Q: The target is an FHA domain-containing protein from Fusarium.

Target sequence: MSVSTYSDDPLEQAGNLASWLVGLGDNDWASYQGSTVEQCKHPGRRERIVGLIKASGIETTGRIAFVFRCRGPFVGTLKPTPRETFPGNIILISQRESPAFYLNGTLTSPGERQEIDGPARIEVGAEEVVFFLATFTKKV

Starting minibinder: PSEEELRRIKQHFREQIDDLFFGAGDSPEILRLKRKAVRILDDFMEEARRRGMPAEEIYDEWEDLSDKIFAEKREIRDRLQREQ

Here is the predicted structure of the unmutated complex.
């Protein structure tokens, strides 16, 4: 078995991405849909997410990906843009082992892929700053 | 896309411009850049309609344009923060 240049472990990939995202400045983030959820606009993001997407088994054809930052306390519904629809995926990205991040009422763990088939309720605990990857299906 | 669909797409892009400039302040440079972004959107959507561009191309090309607008905003914000 040859050594891969990408880890196949989603937890390791989420940790690597978290380390990179923590180093970004506030000017690398833009509001998403007029909310306090922010999307990463750093041009390097497109390359940096590839490892996590591959390790998570997410098909890239016909999908679009976002990297978000959310400062708690936050409760809201994550909606795709008019270009996208479901199914989608959410993957928590954090250096902390168990940040207070809830998806549809369920505490999630970094690196774990959570498929969503409709608008997803996101809750971030007070004093948390989390990142997450969201993918959506492109409309034709 | 129909004229109605183009109008909806343009409105969505206009909201993205608002997102890009949320919290950016009202310095003359930022205000000028936002006005430029609206002109770029208007011109782009008119060209897209005239050429009969498919929606996927419209979204893809706008993503590139908006990334450039964001990069200009980031450069202005970085400089202004150094000068405070």
């Amino acid at each position: 078995m040859s050594v891969s240049t990408y880890s196949d472990d989603p937890l390791e990939q989420a940790g690597n991405l978290a380390s990179w995202l923590v180093g970004l400045g506030d000017n690398d983030w833009a509001s998403y849909q007029g909310s306090t959820v922010e999307q990463c606009k750093h041009p390097g993001r497109r390359e940096r997410i590839v490892g996590l997407i591959k390790a998570s088994g997410i098909e890239t054809t016909g999908r679009i990906a976002f990297v978000f930052r959310c400062r708690g306390p936050f409760v809201g519904t994550l909606k795709p843009t008019p270009r996208e629809t479901f199914p989608g995926n959410i993957i928590l990205i954090s250096q902390r082992e168990s940040p207070a991040f809830y998806l549809n009422g369920t505490l999630t763990s970094p690196g774990e892929r959570q498929e969503i088939d409709g608008p997803a309720r996101i809750e971030v605990g007070a004093e948390e700053v989390v990142f997450f990857l969201a993918t959506f299906t492109k409309k034709v | 896309p129909s004229e109605e669909e183009l109008r909806r797409i343009k409105q969505h892009f206009r909201e993205q411009i608002d997102d890009l400039f949320f919290g950016a302040g009202d310095s003359p440079e930022i205000l000028r850049l936002k006005r430029k972004a609206v002109r770029i959107l208007d011109d782009f959507m008119e060209e897209a309609r005239r050429r009969g561009m498919p929606a996927e191309e419209i979204y893809d090309e706008w993503e590139d344009l908006s990334d450039k607008i964001f990069a200009e905003k980031r450069e202005i914000r970085d400089r202004l923060q150094r000068e405070q």

A: The structures here are computed rather than measured, so every effect on binding is a prediction.

Q: What does D19L/F22S do to the binder?

A: It is predicted to be severely damaging. D19, in helix 1, lies against the target's S31, Y32 and Q33 and hydrogen-bonds to the backbone of Q33 and G34, while the binder's loop residue F22 rests on S31. The variant has no reliable placement. Leucine's side chain cannot form those hydrogen bonds and serine removes a ring, so either could contribute.

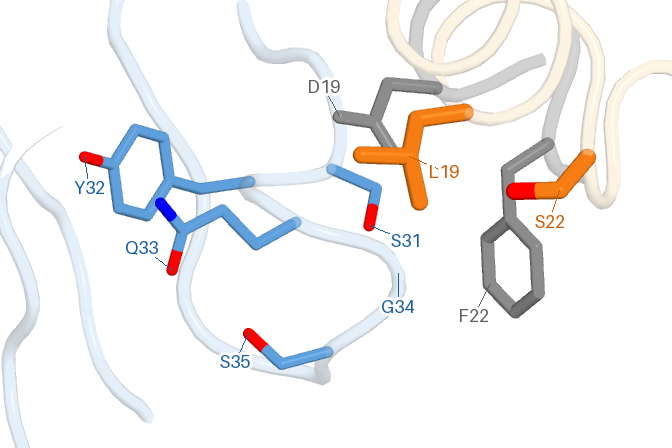
D19L/F22S overlaid on the parent's pose, with old side chains gray, new ones orange and target residues S31 to S35 blue. Only one of the repeated predictions is pictured each time, with dashes for its possible hydrogen bonds; the text follows the consensus of the predictions, so the two can differ.

Q: What about H12S/D60Q?

A: This pair comes out behind in the prediction. H12, in helix 1, sits against target T81 and P82, and D60, in helix 3, forms a salt bridge with target R83. The mutations shrink one side chain and neutralize the other, plausibly loosening both contacts, and the binder's position becomes uncertain.

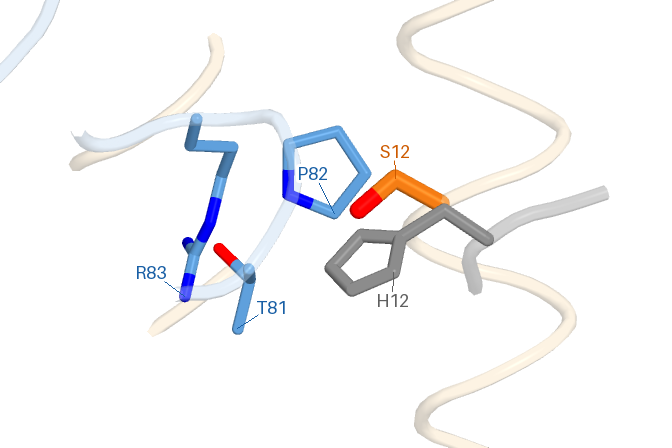
H12S beside target T81, P82 and R83.

Q: How does H12F/F22R fare?

A: The modelled interaction gets stronger, and this becomes the parent sequence. F12 keeps the contacts with target T81 and P82, and R22 still meets target S31, though D19 loses touch with target Y32. Phenylalanine may suit the threonine methyl group and proline ring better than the more polar histidine, but neither mutation is tested alone.

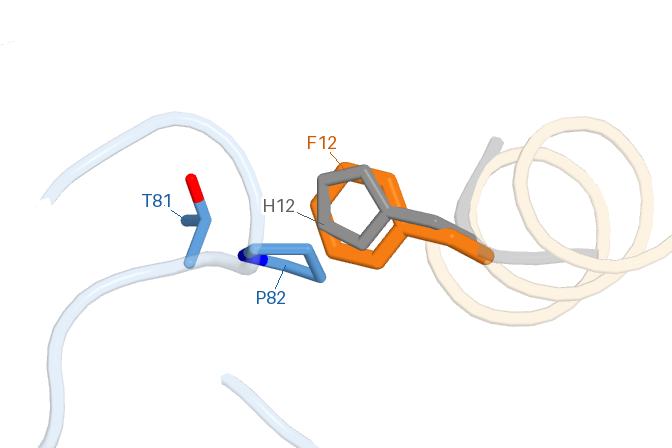
H12F beside target T81 and P82.

Q: And D19N/R22K?

A: It is computed to be highly unfavorable. In the parent, D19 hydrogen-bonds to the target backbone at Q33 and G34, and R22 leans on target S31. Both replacements look conservative, yet no dependable bound arrangement emerges.

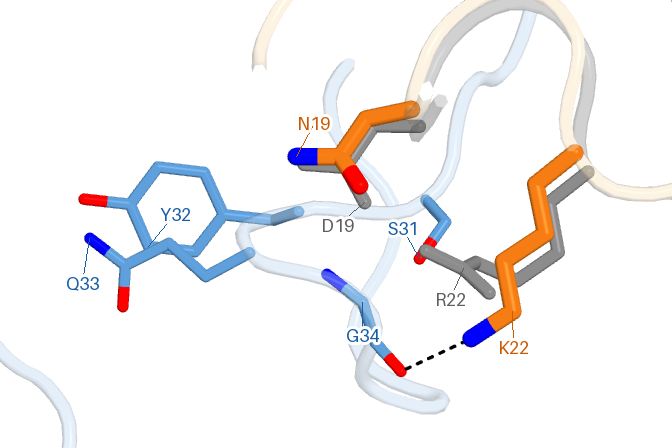
D19N/R22K with target S31, Y32, Q33 and G34.

Q: What happens with F12W/F70Y?

A: The modelled interaction gets much weaker. F12 lies on target T81 and P82, while F70, in helix 3, nestles against target D28, W29 and K41. Both new rings add bulk and a polar group, which these surfaces may not accommodate, but the variant's placement is too uncertain to tell.

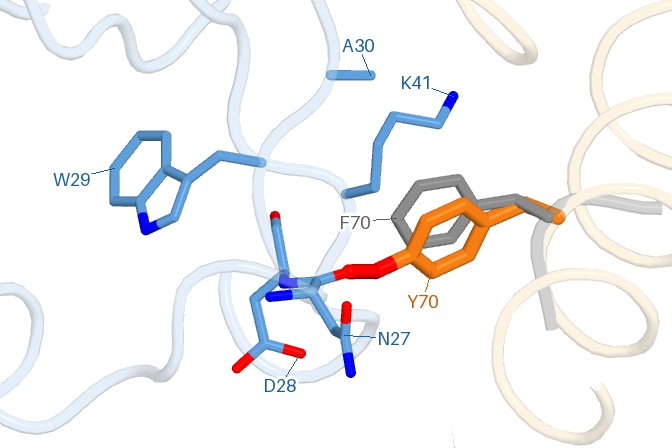
F70Y with target N27 to A30 and K41.

Q: What does D19N do alone?

A: Even alone, it is predicted to be very damaging, leaving no trustworthy pose. Asparagine is about the size of aspartate but lacks its charge. A reasonable inference is that the target backbone at Q33 and G34 favors a carboxylate, whose two oxygens can both accept hydrogen bonds.

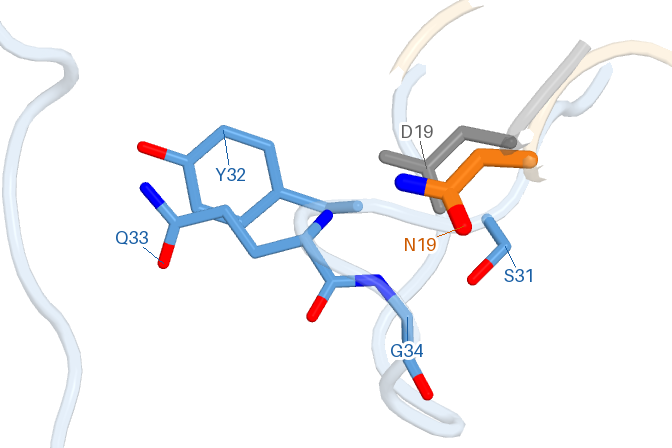
D19N beside target S31 to G34.

Q: How about D78E, in helix 3?

A: It is predicted to be advantageous and joins the parent sequence. D78 hydrogen-bonds to target N27, whereas the longer glutamate only grazes that residue. The contacts do not explain the gain.

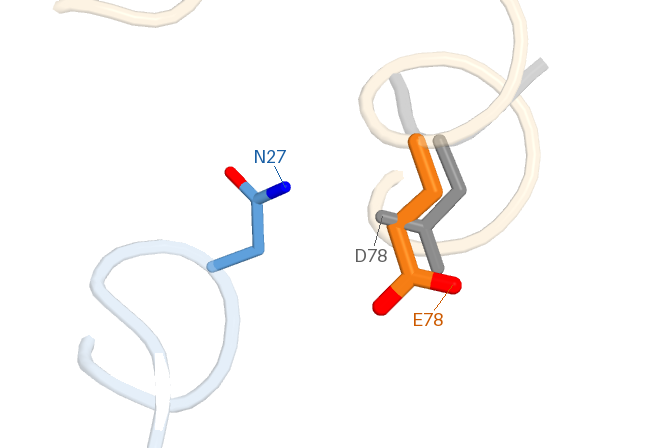
D78E near target N27.

Q: What comes of E63D/R74K, on the same helix?

A: The pair comes out ahead in the prediction, and both mutations carry forward. E63 forms salt bridges with target R46 and R83, while the shorter D63 keeps only the one to R83. K74 preserves arginine's bridge to target D28. Charges stay complementary, but no new contact accounts for the improvement, and neither mutation can take sole credit.

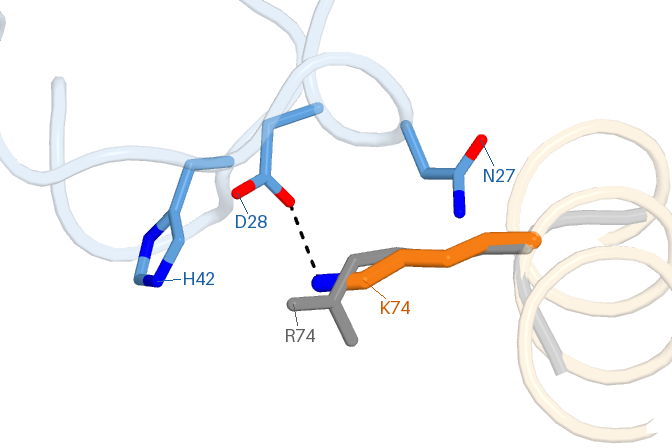
R74K with target N27, D28 and H42.

Q: And R8V/F70Q?

A: This is computed to be strongly unfavorable, with no well-defined complex. R8, in helix 1, has no lasting contact with the target, whereas F70 fits against target D28, W29, A30 and K41. Trading that ring for a polar amide is the likelier cause, though an effect of valine on the helix cannot be excluded.

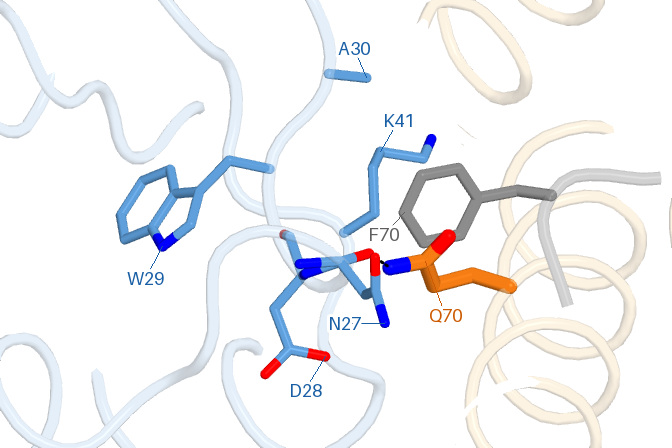
F70Q among target N27, D28, W29, A30 and K41.

Q: What does D19N/R22K do on the current parent sequence?

A: It falls far behind in the prediction again, this time with a pose to inspect. N19 still touches target S31 and Q33 and bonds to the G34 backbone, but loses the Y32 contact and the Q33 backbone bond. K22 stays against target S31, exchanging arginine's hydrogen bond there for one to the G34 backbone. Given the earlier trial of D19N alone, losing the aspartate probably matters most.

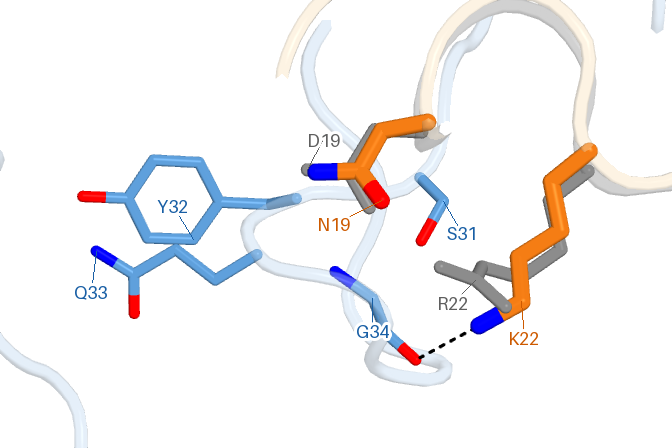
D19N/R22K alongside target S31 to G34.

Q: What is the effect of K73I?

A: It is predicted to be tolerated, with no clear change, so the parent keeps K73. Neither side chain at this helix 3 position engages the target consistently. Elsewhere, D19 gains a backbone hydrogen bond to target S31, D67 a salt bridge to target R45, and F70 a contact with target N27. Extra contacts evidently need not improve predicted binding.

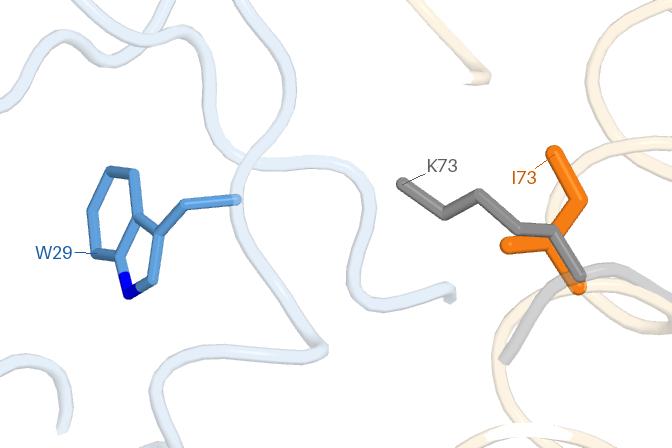
K73I with target W29.

Q: How does Y59L/F70Q turn out?

A: The modelled interaction becomes far weaker, and the binder cannot be placed reliably. Helix 3 gives up two aromatic contacts, Y59 against target R83 and F70 against the patch around target W29. F70Q is shared with an earlier large loss, but Y59L may also contribute.

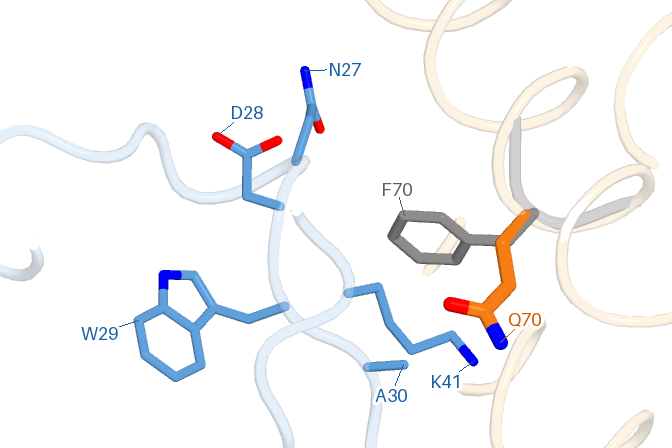
F70Q overlaid on the parent's pose, near target N27 to A30 and K41.

Q: And Y59D/F70D, at the same positions?

A: That is predicted to be highly damaging too, without a settled pose. Aspartates might in principle pair with target R83 and K41, but they lack the broad surfaces of the rings they replace. D70 could also be repelled by target D28.

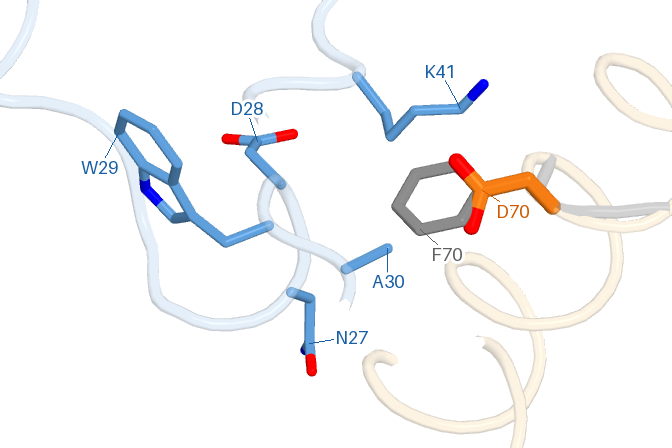
F70D overlaid on the parent's pose, beside target N27 to A30 and K41.

Q: What about F12Y/K73Y?

A: It comes out far behind in the prediction. Y12 still lies on target T81 and P82, and Y73, like the lysine, makes no persistent contact. However, R22 no longer rests against target S31, and D67 loses its salt bridge to target K41. The added hydroxyl at 12 or the ring at 73 may shift the binder, but this trial cannot separate them.

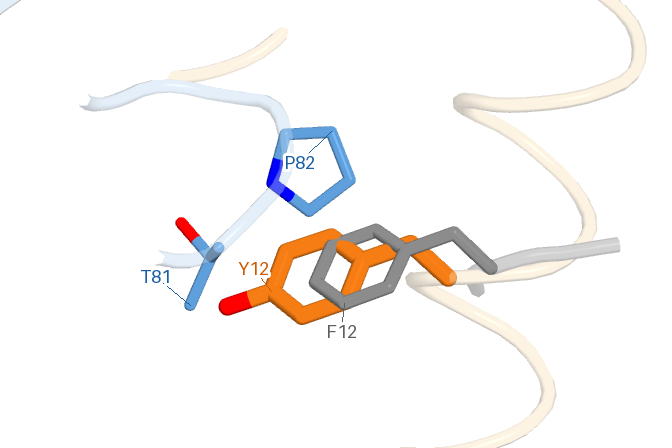
F12Y beside target T81 and P82.

Q: What does Q11E do?

A: The modelled interaction is essentially unchanged, and the mutation is not kept. Neither glutamine nor glutamate at this helix 1 position holds a contact with the target, which may be why the added charge is tolerated.

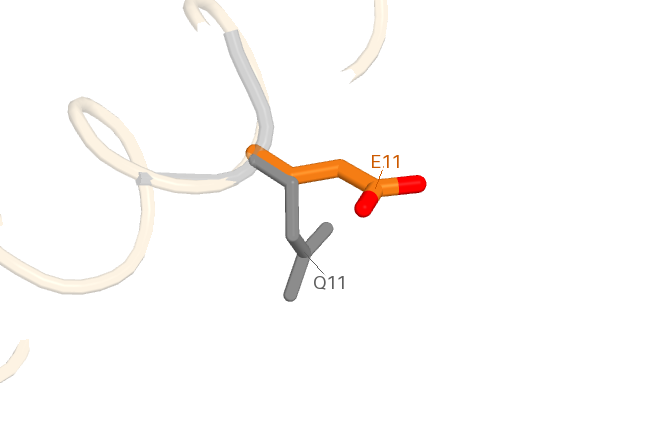
Q11E, with no target residue near enough to draw.

Q: And F70N/K74H?

A: The pair is computed to be very unfavorable, and its bound position is unresolved. Asparagine removes the ring that meets target D28, W29, A30 and K41. Histidine, shorter than lysine and mostly uncharged, is unlikely to maintain the salt bridge to target D28. Both losses could matter.

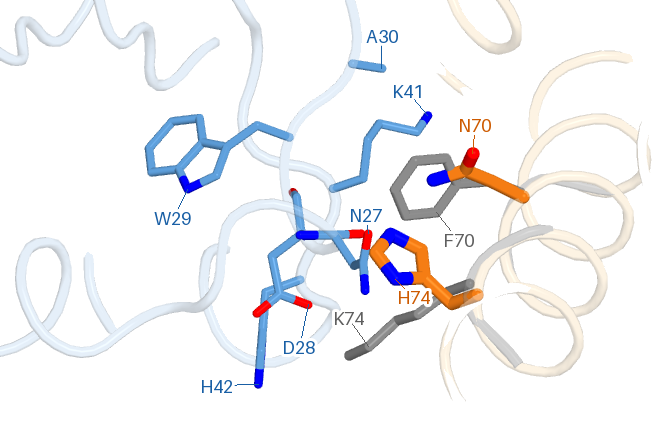
F70N/K74H overlaid on the parent's pose, with target N27 to A30, K41 and H42.

Q: Which design is best overall?

A: The one carrying H12F/F22R/E63D/R74K/D78E. It comes out far ahead of the starting binder in the prediction, with a confidently modelled interface.

Final sequence: PSEEELRRIKQFFREQIDDLFRGAGDSPEILRLKRKAVRILDDFMEEARRRGMPAEEIYDEWDDLSDKIFAEKKEIRERLQREQ

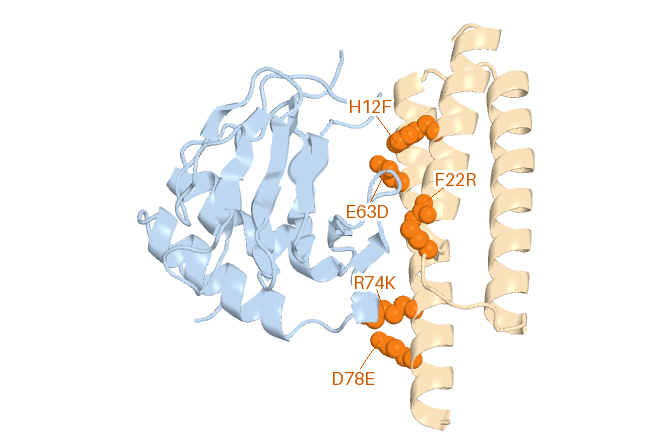
The whole final complex, with the target pale blue, the binder pale orange and side chains that differ from the start as orange spheres.

Q: What does this target want from a binder?

A: The predictions favor aspartate at binder position 19, hydrogen-bonded to the target backbone at Q33 and G34, and phenylalanine at 70, against target D28, W29, A30 and K41. The evidence for D19 is direct. Every replacement of F70 accompanies a large predicted loss, though always alongside another mutation.

They also favor F12 on target T81 and P82, together with R22 at target S31. Along helix 3, the preferred design matches the target's charges: D60 and D63 pair with target R83, which Y59 also leans on, D67 with target K41 and R46, and K74 with target D28. Binder Q81 hydrogen-bonds to target N27, and glutamate is favored over aspartate at 78 for no evident reason.

The predictions argue against neutralizing D19, even with asparagine, and against small polar or charged residues at 70. More tentatively, they discourage larger or more polar rings at 12 and 70.